Side-chain recognition between a nanobody and a phage helix-turn-helix protein

The target was a helix-turn-helix domain protein from an uncultured Caudovirales phage: MSSRTIRTSGFCPSDMKSNDILKQLWAIKSRAAEPVPKGYKSREDWAKEWGIHLSTARMWLMEMERAGKMKSVRLRFFDGRRIQMKYFYG

The starting binder was a 115-residue nanobody: QVQLQESGGGLVQAGGSLRLSCAVSGITFSDSNMYWYRQAPGKQRELVAIIFSGGFAFYADSAKGRFTISRDNTKNTVYLQMDNLKPEDTAVYYCNASWGGTRYWGQGTQVTVSS

Modelled complex:
Amino acid sequence: MSSRTIRTSGFCPSDMKSNDILKQLWAIKSRAAEPVPKGYKSREDWAKEWGIHLSTARMWLMEMERAGKMKSVRLRFFDGRRIQMKYFYG
Amino acid sequence: QVQLQESGGGLVQAGGSLRLSCAVSGITFSDSNMYWYRQAPGKQRELVAIIFSGGFAFYADSAKGRFTISRDNTKNTVYLQMDNLKPEDTAVYYCNASWGGTRYWGQGTQVTVSS
């Protein structure tokens, strides 16, 4: 039992387990996210590329998708904090 | 070294036509998305037309029905055919390439439409 080792200075089994848990949680979050297909970008990224307001980019992407010239996918995306569902267009 | 060089601008009467060209070097042109922008005096630069690497064209509302963007991948050149020109089309027209995650700009060509 780790209680038998309470006298070991500077070493704590819970510290090792905490590190392992953090590593496992990070790996789970990273594996849950889906890769963005080649050539696909978010509405925000298309707006930046086109140099237009986000609302205009959204309208253009919808028009292109309706015309069959652009496709969208909804993916599990890791934004640096959490996994969220997000649309990408390509 | 990447170069975009616009040509074909000038002075034209309202109702007239101009064809702009942009010759591109230093990138894999067939993989690029090509853009025409314009900037009128005292106004922000605005997108006019897009032609994607696959040849699909898309137009801002101000250009629909009057302007045609096209590309020739054998000449590494993008074109903007401008018909039924109006005084409000007066601007400096800029070519832009999106390739390899970077955007490249030409120096612009002046289009002036007189009434």

Residues are numbered sequentially along each chain, not by an antibody convention. The site comprised the target's helical residues Trp46, Lys48, Glu49, Trp50, Trp60, Glu63 and Met64, with Lys41, Gly51, Ile52, Lys69 and Met70 in loops. The nanobody met it with all three complementarity-determining regions (CDRs) and part of its framework.

All structures and outcomes here came from computational prediction and assessment of the interface, not from measurement. Each variant was made from, and compared with, the best design so far, called the incumbent. Substitutions always refer to the binder.

1. The first variant changed three CDR2 residues: Phe56 to Asp, Phe58 to Asn and Tyr59 to His. Phe56 had rested against the target's Met64 and Lys69, and Phe58 against its Trp60, Glu63 and Met64, while Tyr59 had made no stable contact. The modelled interface improved, and the variant became the incumbent. Asp56 lay against Lys69, Asn58 against Trp60 and Met64, and His59 grazed Trp60. The binder's Ile50 also reached Trp60, and its Ala57 gained a backbone hydrogen bond to Lys69. On the other hand, binder Tyr37 lost its bond to the target's Glu49 backbone, and binder Asp61 came near the like-charged Glu63. Polar groups may have suited this partly charged patch, although no substitution could be credited alone.

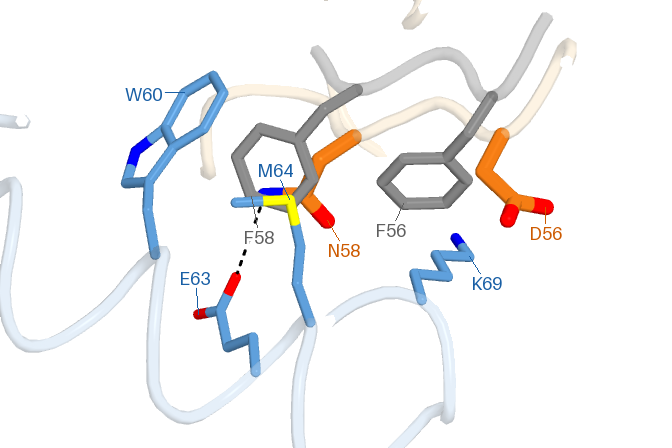
Phe56 to Asp and Phe58 to Asn beside target Trp60, Glu63, Met64 and Lys69, with old side chains gray, new ones orange and target residues blue. Only one of the repeated predictions is pictured each time, with dashes for its possible hydrogen bonds; only those that persist from model to model count as bonds in the text.

2. Arg103 to Lys altered a CDR3 residue that lay against the target's Glu49 and hydrogen-bonded to its backbone. The variant was a better predicted binder and became the incumbent. Lysine kept the positive charge and the same contacts, which therefore did not explain the gain.

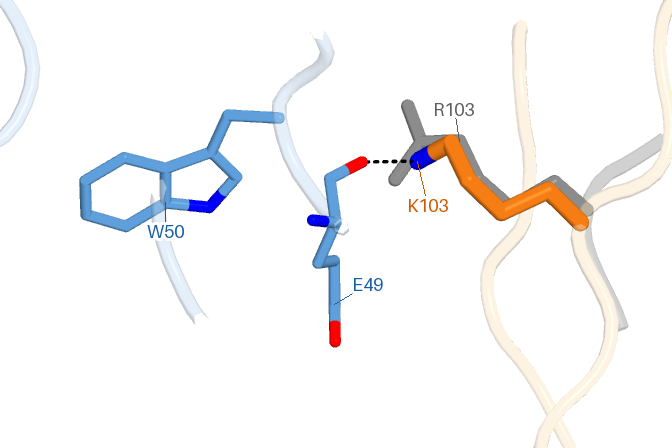
Arg103 to Lys beside target Glu49 and Trp50.

3. Tyr35 to Trp enlarged a CDR1 residue that both touched and hydrogen-bonded to the target's Glu49 and Trp50. The calculation strongly disfavored it, and the incumbent stayed. No reliable binding arrangement emerged, perhaps because the broader indole could not fit where the phenol had.

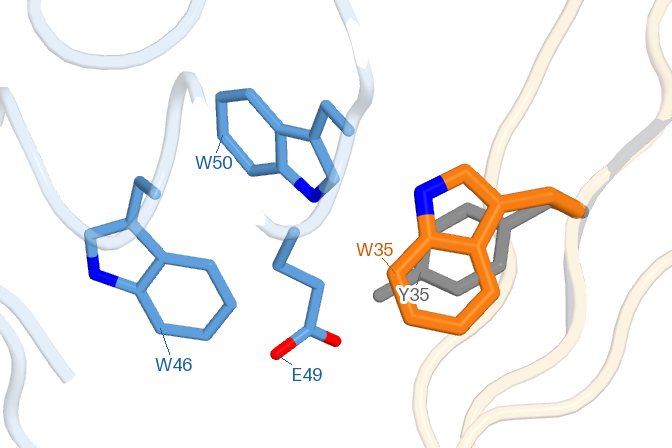
Tyr35 to Trp, overlaid on the earlier pose, with target Trp46, Glu49 and Trp50.

4. Tyr35 to Val placed a small, branched residue at the same position, facing target Glu49 and Trp50. This was expected to hurt greatly and was not kept. The complex could not be modelled with confidence. Valine probably lacked both the reach and the polarity to engage those residues.

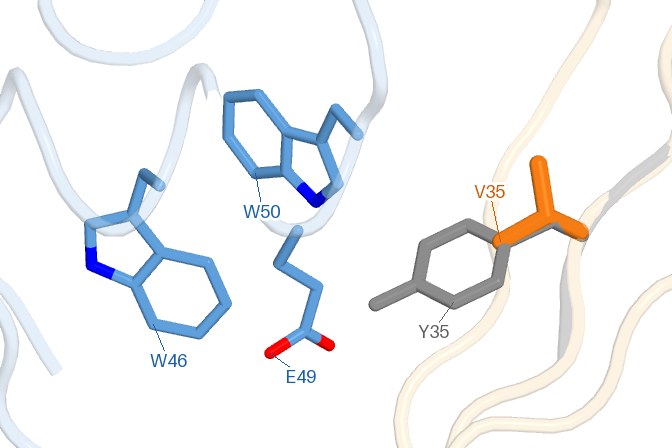
Tyr35 to Val, overlaid on the earlier pose, with target Trp46, Glu49 and Trp50.

5. Ile50 to Met in CDR2 was combined with Ser98 to Thr and Lys103 to His in CDR3. Ile50 had touched the target's Trp50 and Trp60, while Ser98 and Lys103 had hydrogen-bonded to its Glu49. The modelled interface deteriorated sharply, leaving the incumbent in place. Met50 additionally reached target Met64 and His103 kept lysine's contacts, but Thr98 only brushed Glu49, and the binder's Tyr35 no longer packed against it. A looser hold on this glutamate may have outweighed the added hydrophobic contact.

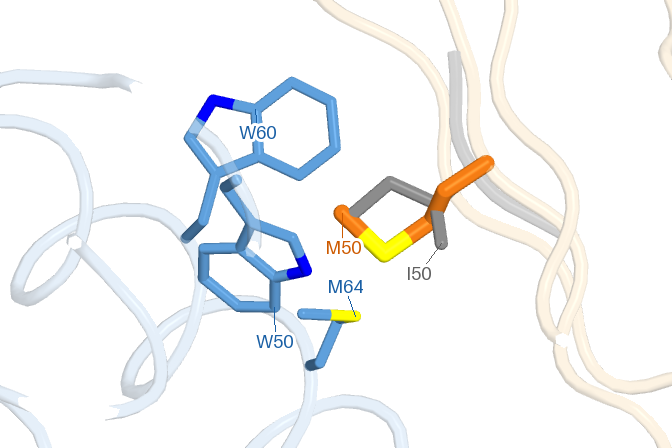
Ile50 to Met beside target Trp50, Trp60 and Met64.

6. Ser98 to Thr was then made alone, adding a methyl group to a residue hydrogen-bonded to the target's Glu49. The result was a poorer predicted binder and was set aside. Threonine touched Glu49 without the hydrogen bond, and binder Tyr35 again lost its packing there, although binder Ile50 gained target Met64. The methyl probably hindered placement of the hydroxyl.

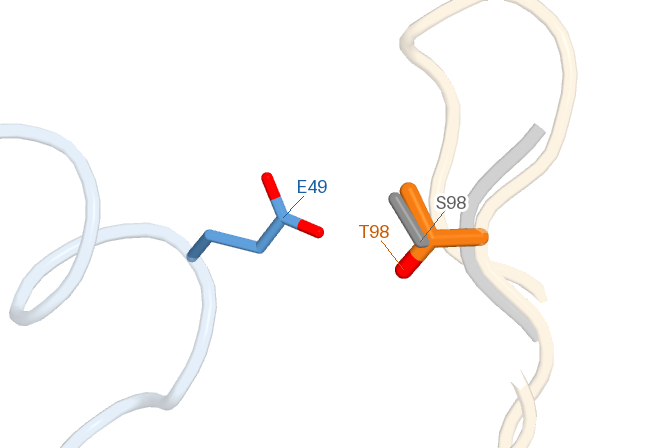
Ser98 to Thr beside target Glu49.

7. His59 to Met replaced a CDR2 residue that only skimmed the target's Trp60. The modelled interface was essentially unchanged, and histidine was retained. Methionine made equally marginal contact, suggesting that this side chain contributed little.

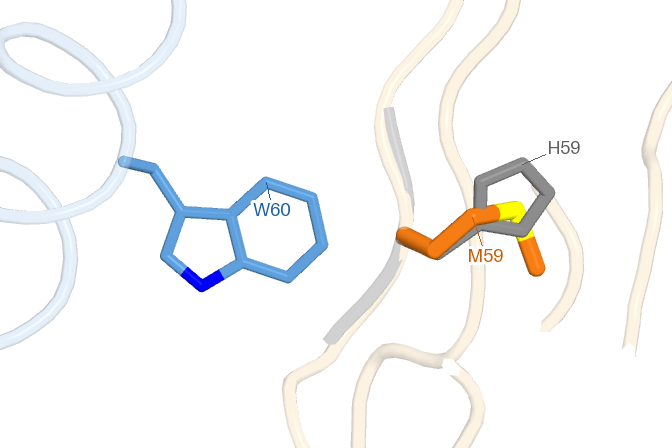
His59 to Met beside target Trp60.

8. This variant combined Asn33 to Asp in CDR1, Asn58 to Leu and Lys103 to Arg. Asn33 had lightly touched the target's Trp46 and Glu49, and Lys103 had bonded to the Glu49 backbone. In the incumbent, Asn58 lay against target Trp60 and Met64 and also hydrogen-bonded to Glu63. The combination was heavily disfavored and was dropped. It gave no dependable structure. Aspartate may have repelled Glu49, leucine could not bond to Glu63, and arginine undid an earlier gain, but their shares were not separable.

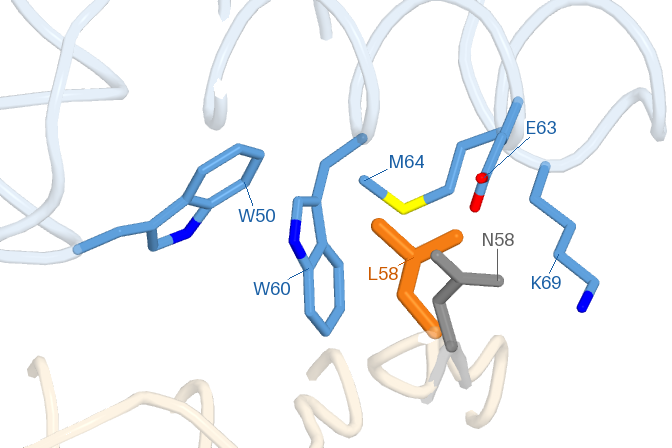
Asn58 to Leu, overlaid on the earlier pose, with target Trp50, Trp60, Glu63, Met64 and Lys69.

9. Phe52 to Trp, Asp56 to Glu and Asn58 to Val were made together in CDR2. Phe52 had nestled against the target's Trp46, Met64 and Met70, Asp56 against its Lys69, and Asn58 against its Trp60, Glu63 and Met64. Predicted binding was much poorer, so the incumbent stood. The nanobody's placement became uncertain. Crowding by tryptophan and loss of the hydrogen bond to Glu63 were both plausible causes.

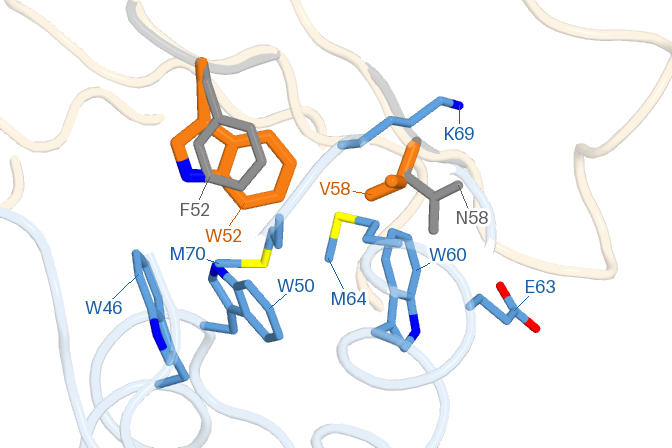
Phe52 to Trp and Asn58 to Val, overlaid on the earlier pose, with target Trp46, Trp50, Trp60, Glu63, Met64, Lys69 and Met70.

10. Asp56 to Phe restored the starting residue at a position touching the target's Lys69. The reversion was expected to hurt considerably and was not adopted. No credible complex resulted. Because the starting design had accommodated phenylalanine, the preference for aspartate probably depended on the other substitutions as well as on its attraction to lysine.

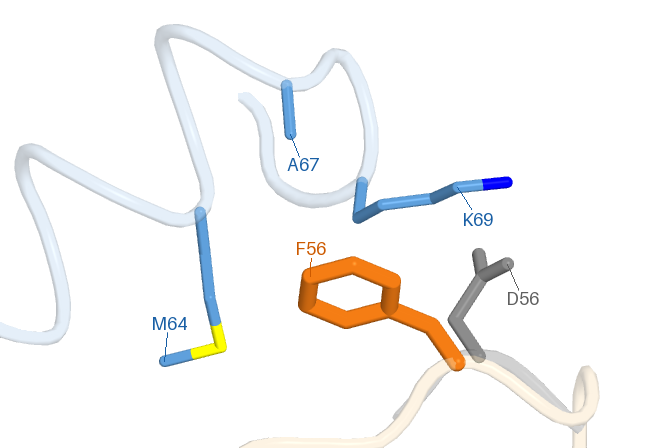
Asp56 to Phe beside target Met64, Ala67 and Lys69.

11. Tyr35 to His was paired with Ala57 to Lys in CDR2. Tyr35 had bonded to the target's Glu49 and Trp50, and the Ala57 backbone to its Lys69. The calculation disfavored the pair, and the incumbent remained. His35 made only glancing contact with Trp50, while Lys57 preserved the backbone bond and binder Ile50 gained target Met64. Either the lost tyrosine contacts or a positive charge near Lys69 could have been responsible.

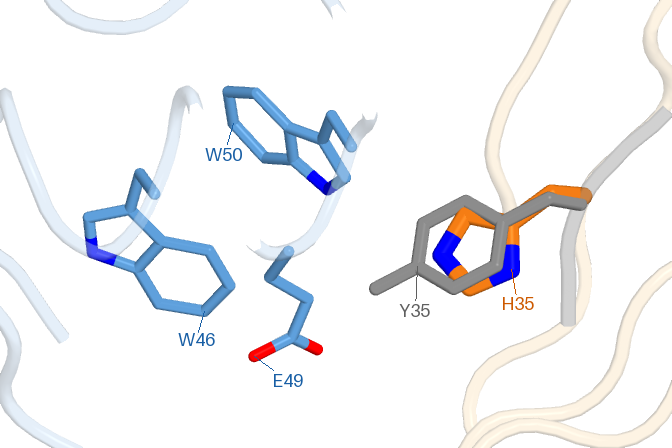
Tyr35 to His beside target Trp46, Glu49 and Trp50.

12. Asn33 to Gly, Ile50 to Met and Ser98 to Lys spanned all three CDRs. Asn33 had grazed the target's Trp46 and Glu49, Ile50 had touched its Trp50 and Trp60, and Ser98 had bonded to Glu49. The modelled interface deteriorated severely, and the variant was discarded. Its position on the target was unresolved. Despite its complementary charge, lysine may have been too long to replace serine, though the other substitutions could also have contributed.

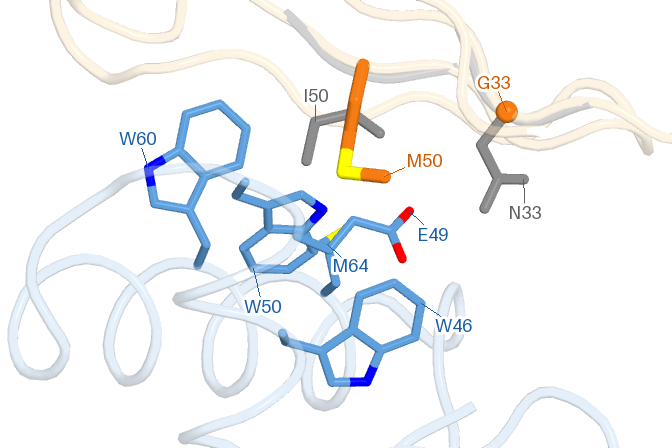
Asn33 to Gly and Ile50 to Met, overlaid on the earlier pose, with target Trp46, Glu49, Trp50, Trp60 and Met64.

13. Phe52 to Ala accompanied Ala57 to Pro. Phe52 had contacted the target's Trp46, Met64 and Met70, and the Ala57 backbone its Lys69. This was a far poorer predicted binder and was not carried forward. No well-defined complex was obtained. Alanine probably left the hydrophobic patch uncovered, while proline, which lacks an amide hydrogen, may have disrupted the backbone pairing.

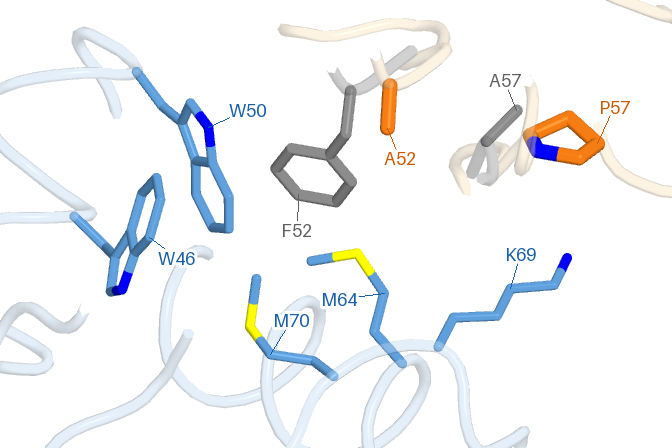
Phe52 to Ala and Ala57 to Pro beside target Trp46, Trp50, Met64, Lys69 and Met70.

14. Tyr35 to Phe removed only the hydroxyl from the residue bonded to the target's Glu49 and Trp50. The substitution was strongly disfavored, so tyrosine stayed. The prediction yielded no trustworthy arrangement, suggesting that a purely nonpolar ring was inadequate beside the glutamate.

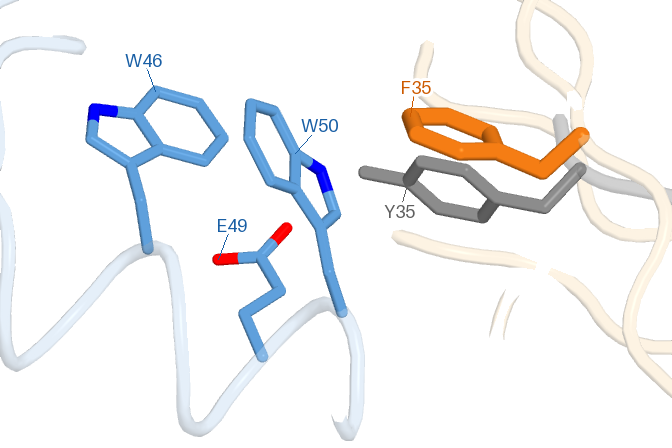
Tyr35 to Phe beside target Trp46, Glu49 and Trp50.

15. Asp56 to Tyr and Ser98 to Ile replaced residues that had met the target's Lys69 and Glu49, respectively. Together they were expected to hurt badly, and neither was kept. The binding geometry was left in doubt. Each exchanged a small polar partner of a charged residue for a bulkier one, so either might have been harmful.

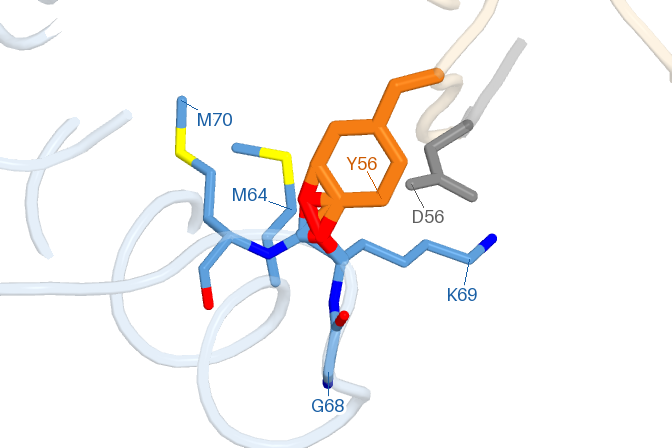
Asp56 to Tyr beside target Met64, Gly68, Lys69 and Met70.

16. Tyr35 to Ile, Ala57 to Gln and Ser98 to His were tested together. Tyr35 had bonded to the target's Glu49 and Trp50, Ser98 to its Glu49, and the Ala57 backbone to its Lys69. The variant was a much poorer predicted binder, and the incumbent held. No convincing complex emerged, possibly because the hydroxyls serving Glu49 were removed at once.

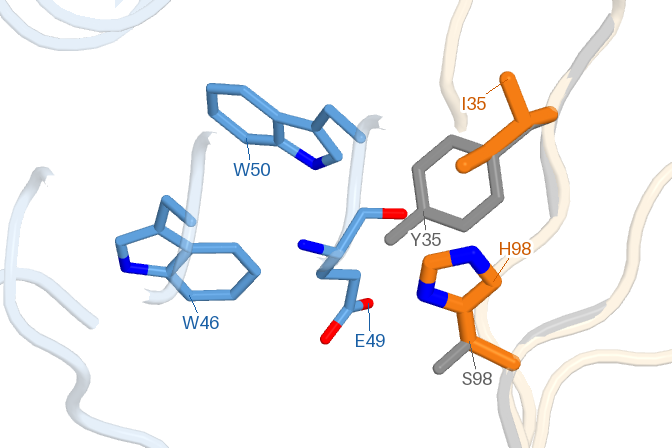
Tyr35 to Ile and Ser98 to His, overlaid on the earlier pose, with target Trp46, Glu49 and Trp50.

17. Asn58 to Pro altered the residue lying against the target's Trp60 and Met64 and bonded to its Glu63. The modelled interface deteriorated markedly, and asparagine was retained. The nanobody could not be placed reliably. Proline could not supply that hydrogen bond and may also have distorted the local backbone.

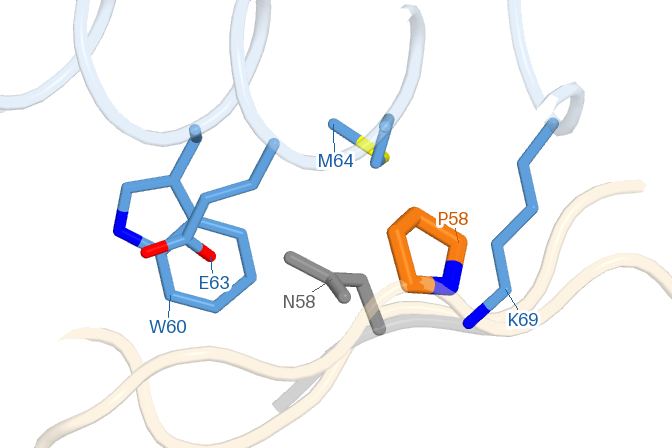
Asn58 to Pro, overlaid on the earlier pose, with target Trp60, Glu63, Met64 and Lys69.

18. Ser30 to Asp in CDR1 joined Ala57 to Pro and Asn58 to Met. Ser30 had made no persistent contact, whereas Ala57 had bonded to the target's Lys69, and Asn58 had met its Trp60, Glu63 and Met64. The calculation heavily disfavored the set, which was dropped. The predicted complex was again unreliable. Disturbed hydrogen bonding in CDR2 seemed a likelier cause than the peripheral aspartate.

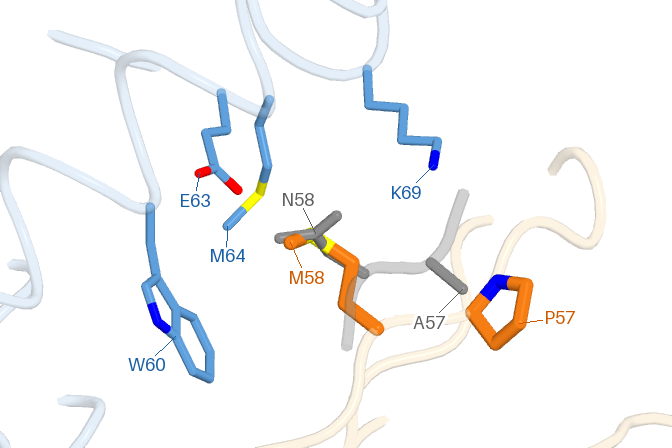
Ala57 to Pro and Asn58 to Met beside target Trp60, Glu63, Met64 and Lys69.

19. Tyr35 to His was paired with Phe52 to Leu. Tyr35 had bonded to the target's Glu49 and Trp50, and Phe52 had lain against its Trp46, Met64 and Met70. The modelled interface improved greatly, and this variant became the incumbent. His35 packed against Glu49 and Trp50 without tyrosine's hydrogen bonds, and Leu52 kept all of phenylalanine's partners. The binder's Asn33 now hydrogen-bonded to Glu49, its Lys103 bonded to the target's Lys48 backbone as well, and its Ile50 reached Met64. Trimming both side chains may have let the surfaces settle closer. Histidine had fared differently alongside Lys57, and leucine was never tried alone, so the gain belonged to the pair.

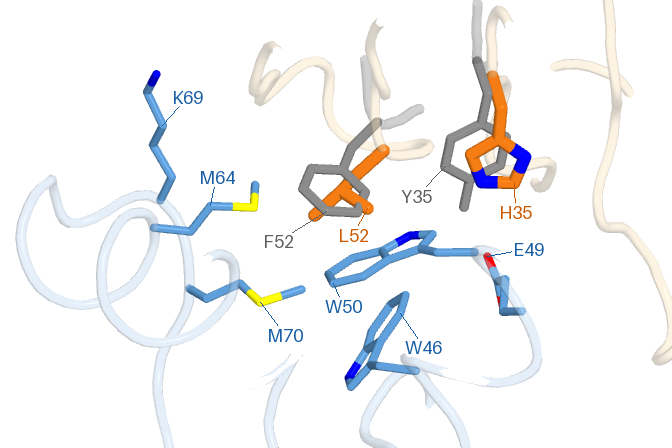
Tyr35 to His and Phe52 to Leu beside target Trp46, Glu49, Trp50, Met64, Lys69 and Met70.

Variant 19 was the best design overall, with a confidently modelled interface and far better predicted binding than the start. It carried Tyr35 to His, Phe52 to Leu, Phe56 to Asp, Phe58 to Asn, Tyr59 to His and Arg103 to Lys.

Its sequence was: QVQLQESGGGLVQAGGSLRLSCAVSGITFSDSNMHWYRQAPGKQRELVAIILSGGDANHADSAKGRFTISRDNTKNTVYLQMDNLKPEDTAVYYCNASWGGTKYWGQGTQVTVSS

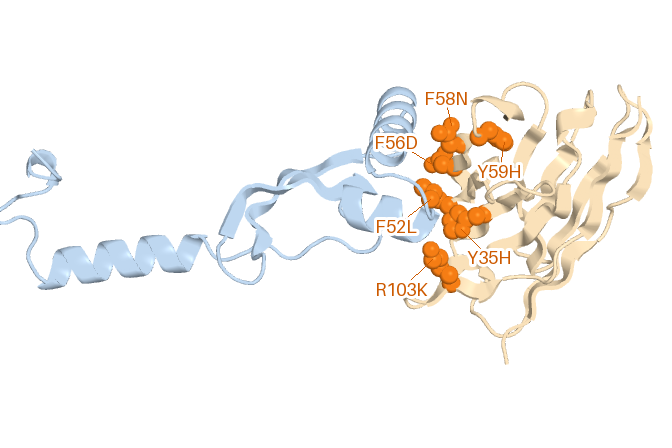
The whole final complex, with the target pale blue, the binder pale orange and side chains that differ from the start as orange spheres.

For this target, the predictions favored a hydrophobic center bordered by polar contacts. The binder's Leu47, Ile50 and Leu52 covered the surface formed by target Trp46, Trp50, Ile52, Trp60, Met64 and Met70 with medium-sized aliphatic side chains. Target Glu49 was best served by hydrogen bonds from binder Asn33, Ser98 and Lys103. Binder position 35 suited a polar aromatic ring: tyrosine alongside Phe52 or, better, histidine together with Leu52.

Along the other edge, the calculation favored binder Asp56 beside target Lys69, an Ala57 backbone free to bond to that lysine, and Asn58 beside target Glu63. The framework added a salt bridge from binder Lys64 to Glu63 and a hydrogen bond from Tyr37 to the target's Trp50 backbone. Binder position 59 accepted histidine or methionine equally.

The predictions argued against tryptophan or nonpolar residues at binder position 35, restoring an aromatic ring at 56, proline at 58 and even the small enlargement of Ser98 to threonine. Proline at 57, methionine at 50, alanine or tryptophan at 52, and aliphatic side chains at 58 appeared only in disfavored combinations, so the case against each was less certain.